Student: What surface does this nanobody cover?

Tutor: A mostly helical patch, with a neighbouring strand and loops, on a DUF6782 domain-containing protein from Actinomyces. All structures here are computed, so every binding effect is a prediction, not a measurement.

Student: The target sequence is: MIDPVDRRESALLAVAHSYGVTVHRADLLPGERGRFEASQSRILISRGLTVGQEVATLAHEVVHARRGDDGHQEAAVERFVDEEAARLIITAAAYRDAEQVEGPDLWGIARHLDVTPGLVLAWQRAARRLPAILAS

The starting binder is: QVQLVEYGGGSVQAGGYLRLSCVASGSIFHFARYGWYRQAPGKERELVASISFLGRTKYADSVKGRFTISRDNAKNTVYLQMNSLKPEDTAVYYCAARDGLSLGKEYWGQGTQVTVSS

Co-folded model of the target and the binder:
């Protein structure tokens, strides 16, 4: 039986690899969970993250890699990156199932989906903006 | 295709140590969890330790504190450092990998014998 955590990790690593981007564990600055270094085509993921933090962080950095971002981005870009990262790892079906079980409890939903509250919020923002995509 | 070859098995006295290696050759499966499993005669195969690409580990309770799994992604090699060995650790040890890209397809080595004498 495939561990769902392993499946998500493998999927995100494969996407990074398709961009020619390697992924590494590293000791980063305090409070820094991850980093995409465009000049070296690599993603760094901090040590000591929870499973949910690791998945959310990896997805976030994979989106930066896809975009080719170099250095820190403005807040609006970072929000967009979070929304795209949320769509990589949270399906509408999984979200509905989590909300049915946990109710409107942000932390409960995040725990159920094994991600961060920030990523759940990003998913909610994305869902409100693009409901018509599902109709096309 | 992926092939897994185990090295480092052998016979030791109780209290001794061994280090097993698993070298992967063929196609790349860096994106999967590698594990060491063991099977003693008449017993079911059991997980001993596993490690993800990014280093998340799991251990059987019977080996925690005595065995350490690690991996070197540049060499496509997974290690099992086995310390404070006990006769009940006697088994055939198998390396295995689950490749998430292939919907969790499993690859197994042929095994290496570890025998711990009292």
């Amino acid at each position: 039986m495939i561990d769902p955590v392993d499946r998500r990790e493998s999927a995100l690593l494969a996407v990074a690899h398709s961009y020619g981007v390697t992924v590494h564990r590293a000791d980063l600055l305090p409070g820094e969970r991850g980093r995409f270094e465009a000049s070296q085509s690599r993603i760094l993921i901090s040590r000591g993250l929870t499973v949910g933090q690791e998945v959310a962080t990896l997805a976030h950095e994979v989106v930066h890699a896809r975009r080719g971002d170099d250095g820190h981005q403005e807040a609006a870009v970072e929000r967009f990156v979070d929304e795209e990262a949320a769509r990589l790892i949270i399906t509408a079906a999984a979200y509905r199932d989590a909300e049915q079980v946990e109710g409107p409890d942000l932390w409960g939903i995040a725990r159920h989906l094994d991600v961060t509250p920030g990523l759940v919020l990003a998913w909610q923002r994305a869902a409100r903006r693009l409901p018509a995509i599902l109709a096309s | 295709q992926v092939q897994l070859v185990e090295y480092g098995g052998g016979s030791v006295q109780a209290g001794g140590y061994l280090r097993l290696s698993c070298v992967a050759s063929g196609s790349i499966f860096h994106f999967a969890r590698y594990g060491w499993y063991r099977q003693a005669p008449g017993k079911e195969r059991e997980l001993v330790a596993s490690i993800s690409f990014l280093g998340r580990t799991k251990y059987a309770d019977s080996v925690k504190g005595r065995f350490t799994i690690s991996r070197d992604n540049a060499k496509n090699t997974v290690y099992l450092q086995m310390n404070s060995l006990k006769p009940e650790d006697t088994a055939v040890y198998y390396c295995a990998a689950r490749d998430g890209l292939s919907l969790g397809k499993e690859y197994w080595g042929q095994g290496t014998q570890v025998t711990v004498s009292s």

Numbering is sequential along each chain, and all replacements are in the binder. Is the first trial, p.Leu54Arg, p.Arg56Lys and p.Gly100Arg, bad news for binding?

Tutor: Yes, very bad by prediction, with no reliable pose. Binder Leu54 originally rests against target Glu9 and Glu54, while binder Arg56 forms salt bridges with both and with target Asp6. Lysine may not reproduce that network, though no replacement is isolated.

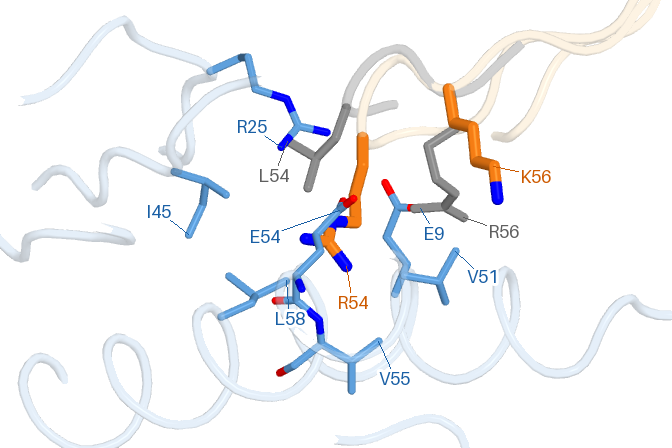
Replacements p.Leu54Arg and p.Arg56Lys overlaid on the earlier pose near target Glu9, Arg25 and Glu54, with old side chains gray, new ones orange and target residues blue. Each close-up shows one of several predicted models, with close polar atoms joined by dashes; only those that persist from model to model count as bonds in the text.

Student: How would p.Leu54Asp with p.Leu103Glu change the interaction?

Tutor: It would weaken it greatly in the model, leaving no dependable placement. Binder Leu103 had grazed target Ile2. Both leucines become acids, and target Glu9 and Glu54 plausibly repel the new aspartate.

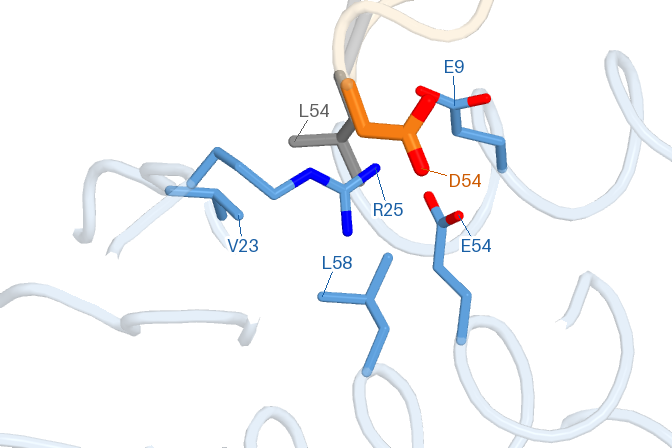
Replacement p.Leu54Asp overlaid on the earlier pose near target Glu9, Arg25 and Glu54.

Student: Would p.Ser52Gly with p.Leu101Pro outcompete the running best?

Tutor: No, it is predicted to lose, and its pose is uncertain. Binder Ser52 had skimmed target Asp6 and Glu9, and binder Leu101 had met target Ala14. Glycine loosens a backbone and proline restricts it, so either might reshape a loop.

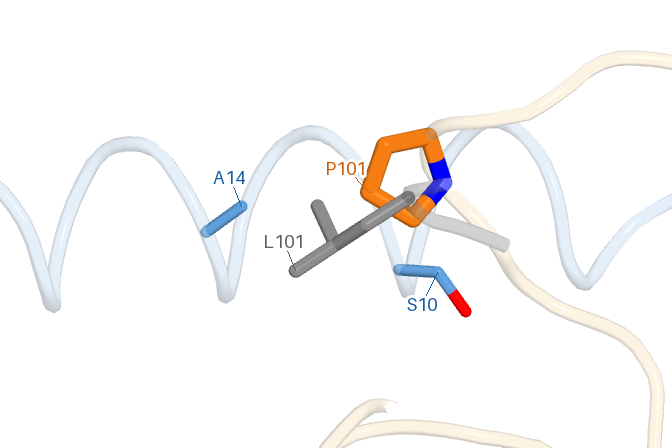
Replacement p.Leu101Pro beside target Ser10 and Ala14.

Student: What do p.Leu54Asp and p.Gly104Leu do to recognition?

Tutor: Predicted recognition suffers badly, and no convincing pose emerges. Binder Gly104 had only brushed target Ile2. The recurring aspartate again suggests repulsion by the target's glutamates.

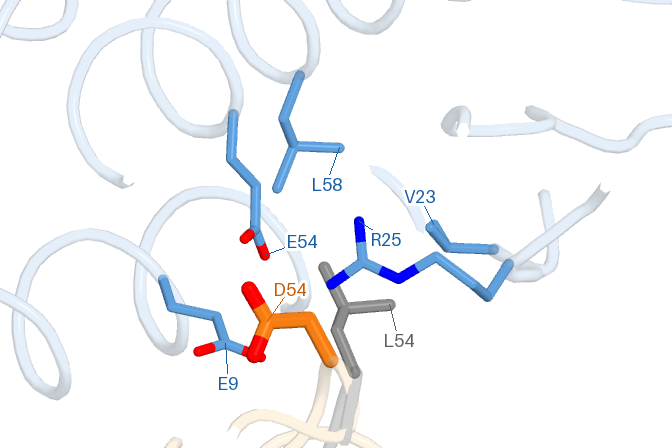
Replacement p.Leu54Asp superimposed on the earlier pose near target Glu9, Val23 and Glu54.

Student: Are p.Gly100Asp and p.Leu103Gln bad news?

Tutor: Neither good nor bad, as modelled. The pose shifts, and binder Asp100 meets target Arg7 and hydrogen-bonds to target Ser10, which glycine only grazed. Binder Arg56 loses its bridge to target Glu9, so gains and losses may cancel. The starting design remains the running best.

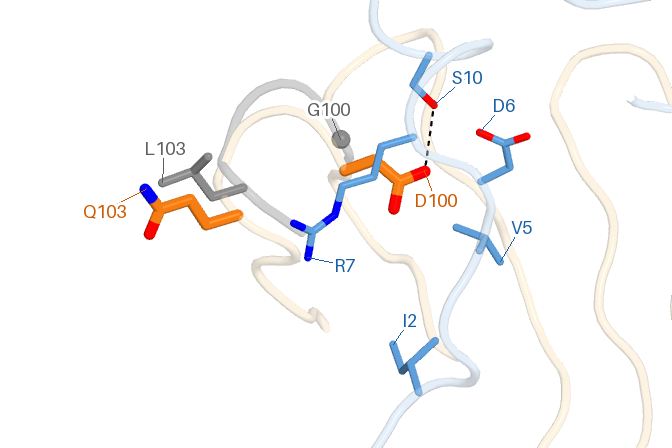
Replacements p.Gly100Asp and p.Leu103Gln near target Ile2, Arg7 and Ser10.

Student: How would p.Arg33Gln, p.Phe53Ile and p.Arg56Lys change the interaction?

Tutor: They would weaken it sharply, by prediction, with no trustworthy pose. Glutamine lacks the charge for binder Arg33's salt bridge to target Asp6, and isoleucine removes the ring lying against target Leu13. Any of the three could contribute.

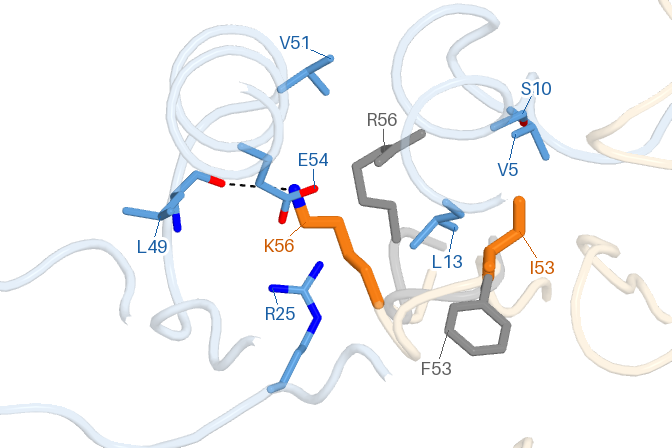
Replacements p.Arg56Lys and p.Phe53Ile near target Leu13, Val51 and Glu54.

Student: Would p.Phe31Leu with p.Phe53Arg outcompete the running best?

Tutor: No, it is expected to lose heavily, and cannot be placed reliably. Both rings had covered target Leu13, with binder Phe31 also reaching target His17. Charged arginine probably suits that nonpolar spot poorly.

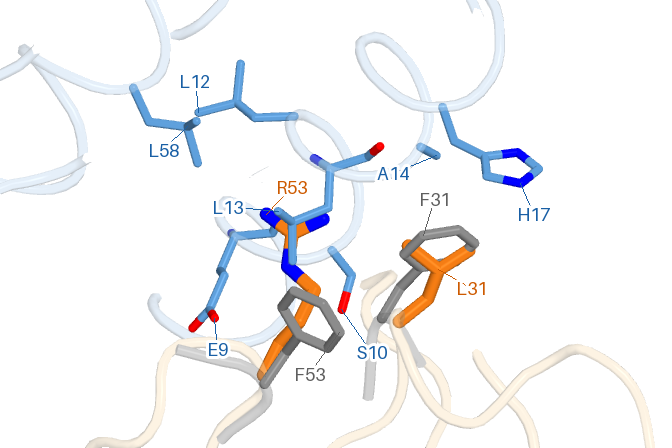
Replacements p.Phe31Leu and p.Phe53Arg overlaid on the earlier pose near target Leu13 and His17.

Student: How do p.His30Ile and p.Gly104Asp affect recognition?

Tutor: Predicted recognition improves, and both enter the running best. Binder Ile30 brushes target His17, where histidine had no stable contact, while binder Asp104 has no steady partner. That explains little. Elsewhere, binder Leu54 trades packing against the target's glutamates for target Val23, and binder Arg56 leaves target Glu9, gaining target Val51 and a hydrogen bond to target Leu49's backbone.

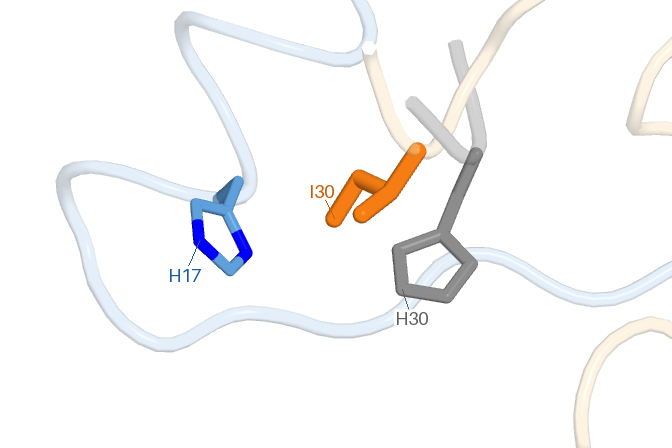
Replacement p.His30Ile beside target His17.

Student: Are p.Phe31Val, p.Lys58Arg and p.Gly100Trp bad news?

Tutor: Yes, very bad for predicted binding, and the pose is unresolved. Binder Phe31 had covered target Leu13, Ala14 and His17, and binder Lys58 had paired with target Asp3. Arginine keeps that charge, but valine offers less surface, and tryptophan may crowd the target helix.

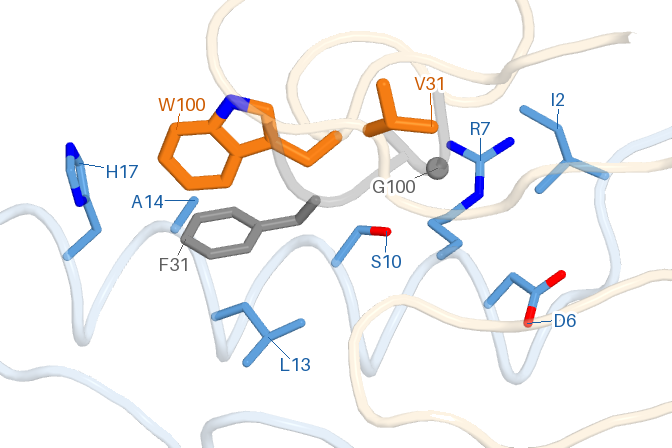
Replacements p.Gly100Trp and p.Phe31Val overlaid on the earlier pose near target Ser10, Leu13 and His17.

Student: How would p.Tyr34Met with p.Gly100Val change the interaction?

Tutor: It would strengthen it greatly in the model, so both carry forward. The pose shifts, and binder Val100 settles against target Ser10, Leu13 and Ala14 as binder Phe31 lets go. Binder Phe53 gains target Val23 and a backbone hydrogen bond to target Glu9. Compact, nonpolar valine plausibly fits the helix, though binder Met34, without steady contacts, could help indirectly.

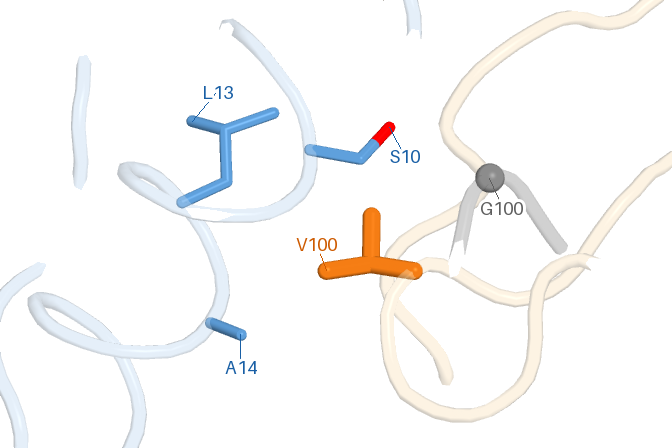
Replacement p.Gly100Val near target Ser10, Leu13 and Ala14, with the old binder overlaid on the new pose.

Student: Would p.Phe31Leu, p.Ala32Gly and p.Phe53Tyr together outcompete the running best?

Tutor: Yes, they are predicted to, and all are kept. Binder Tyr53 preserves the ring's packing and adds a hydrogen bond to target Val23's backbone, presumably through its hydroxyl. Binder Leu31 and Gly32 make no lasting contact, but neighbouring Phe29 gains target Ala14 and His17, and binder Ile30 gains target Leu13. The credit may be shared.

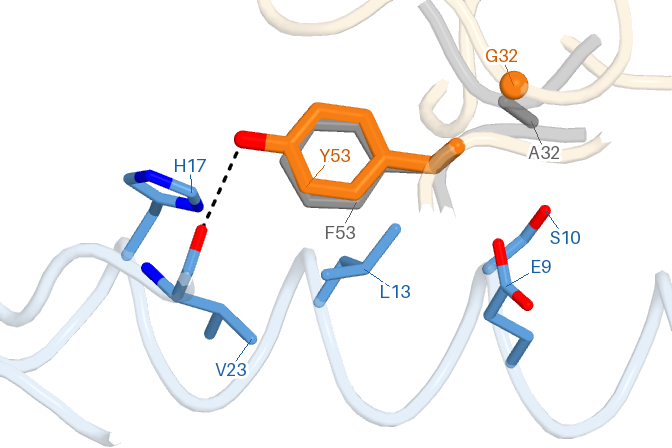
Replacements p.Phe53Tyr and p.Ala32Gly near target Glu9, Leu13 and Val23.

Student: What happens to recognition with p.Ile28Thr and p.Asp99Leu?

Tutor: Predicted recognition looks essentially the same, so neither is kept. Neither position holds the target before or after. Binder Val100 and Leu101 gain packing on the target helix while binder Phe29 and Ile30 lose some, perhaps an even exchange.

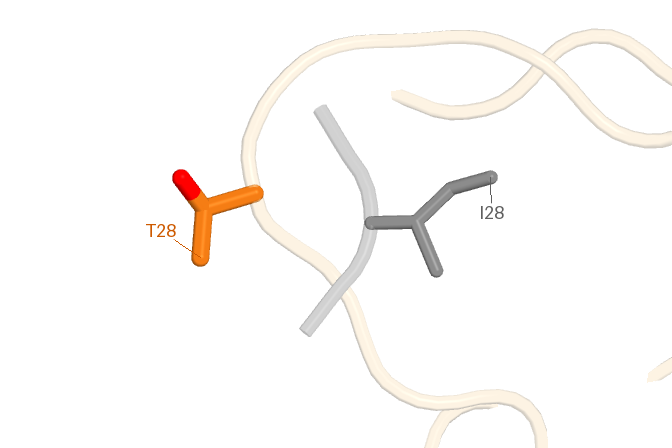
Replacement p.Ile28Thr, with the old binder overlaid on the new pose and no target residue near enough to draw.

Student: Are p.Ser52Asn and p.Leu101Gly bad news?

Tutor: No, good news by prediction, and both join the running best. Binder Asn52 hydrogen-bonds to target Asp6 and lies against target Glu9, so its longer amide side chain seems to reach acids that serine only skimmed. Binder Leu101 had merely a glancing contact with target Ala14 to give up.

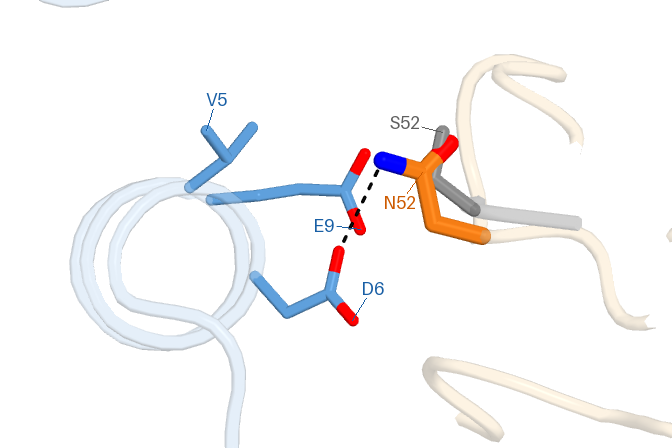
Replacement p.Ser52Asn beside target Val5, Asp6 and Glu9.

Student: How would p.Ile30Tyr with p.Tyr53Lys change the interaction?

Tutor: It is expected to weaken it severely, leaving no credible pose. Binder Ile30 had fitted against target Leu13 and His17, where tyrosine may be too bulky. Lysine removes the ring spanning target Glu9, Leu13 and Val23.

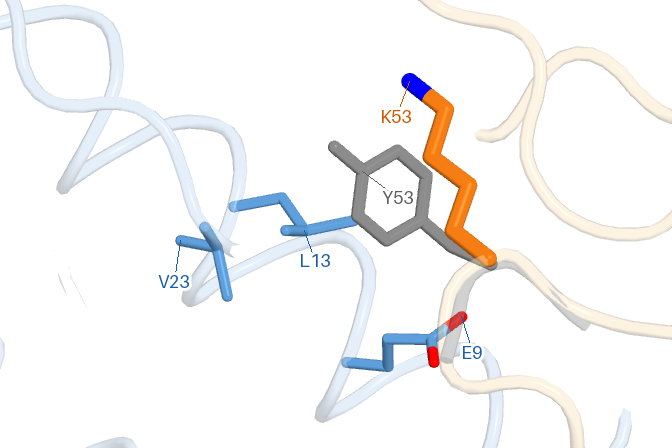
Replacement p.Tyr53Lys overlaid on the earlier pose near target Glu9, Leu13 and Val23.

Student: Would p.Tyr53Trp with p.Lys58Leu outcompete the running best?

Tutor: No, it is predicted to lose by far. Binder Trp53 still meets target Leu13 and bonds to target Val23's backbone, but loses the packing on that valine and its contacts with target Glu9. Leucine forfeits the salt bridge to target Asp3. Either loss could matter.

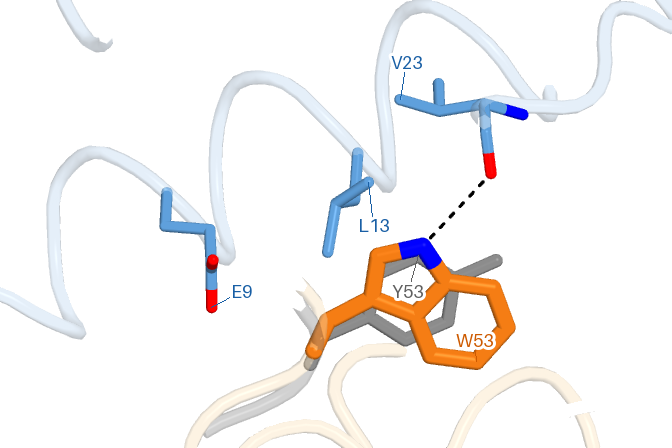
Replacement p.Tyr53Trp beside target Glu9, Leu13 and Val23.

Student: How does recognition respond to p.Asn52Tyr and p.Val100Asn?

Tutor: Predicted recognition suffers greatly. Binder Tyr52 touches more target residues, moving its hydrogen bond from Asp6 to Asp3, and binder Asn100 bonds to target Ser10, so their contacts don't explain the drop. The bulky ring may displace neighbours, since binder Tyr53 loses packing, and binder Leu54 a backbone hydrogen bond, with target Glu9.

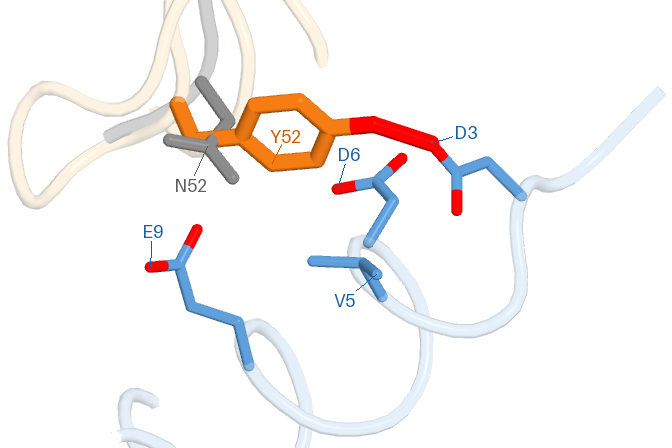
Replacement p.Asn52Tyr beside target Asp3, Val5, Asp6 and Glu9.

Student: Which design comes out best overall?

Tutor: The one carrying p.His30Ile, p.Phe31Leu, p.Ala32Gly, p.Tyr34Met, p.Ser52Asn, p.Phe53Tyr, p.Gly100Val, p.Leu101Gly and p.Gly104Asp. Its predicted binding far exceeds the starting design's, with a confidently modelled interface.

Its sequence is: QVQLVEYGGGSVQAGGYLRLSCVASGSIFILGRMGWYRQAPGKERELVASINYLGRTKYADSVKGRFTISRDNAKNTVYLQMNSLKPEDTAVYYCAARDVGSLDKEYWGQGTQVTVSS

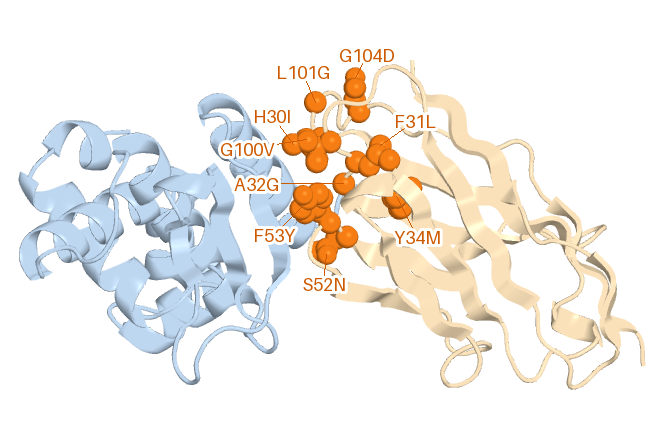
The final complex, with the target pale blue, the binder pale orange and changed side chains as orange spheres.

Student: So what does this target want from a binder?

Tutor: The predictions favor positive charges and hydrogen-bond donors facing its acids: binder Arg33 and Asn52 at target Asp6, binder Arg56 at target Glu54, and binder Lys58 at target Asp3. They also favor binder Tyr53 across target Leu13 and Val23, binder Leu54 beside it, and nonpolar binder Phe29, Ile30 and Val100 along the target helix from Ser10 to His17.

Because replacements come in groups, individual preferences remain inferences. In the binder, the predictions discourage charge at 53 or 54, large rings at 52 or 100, and giving up the salt bridges.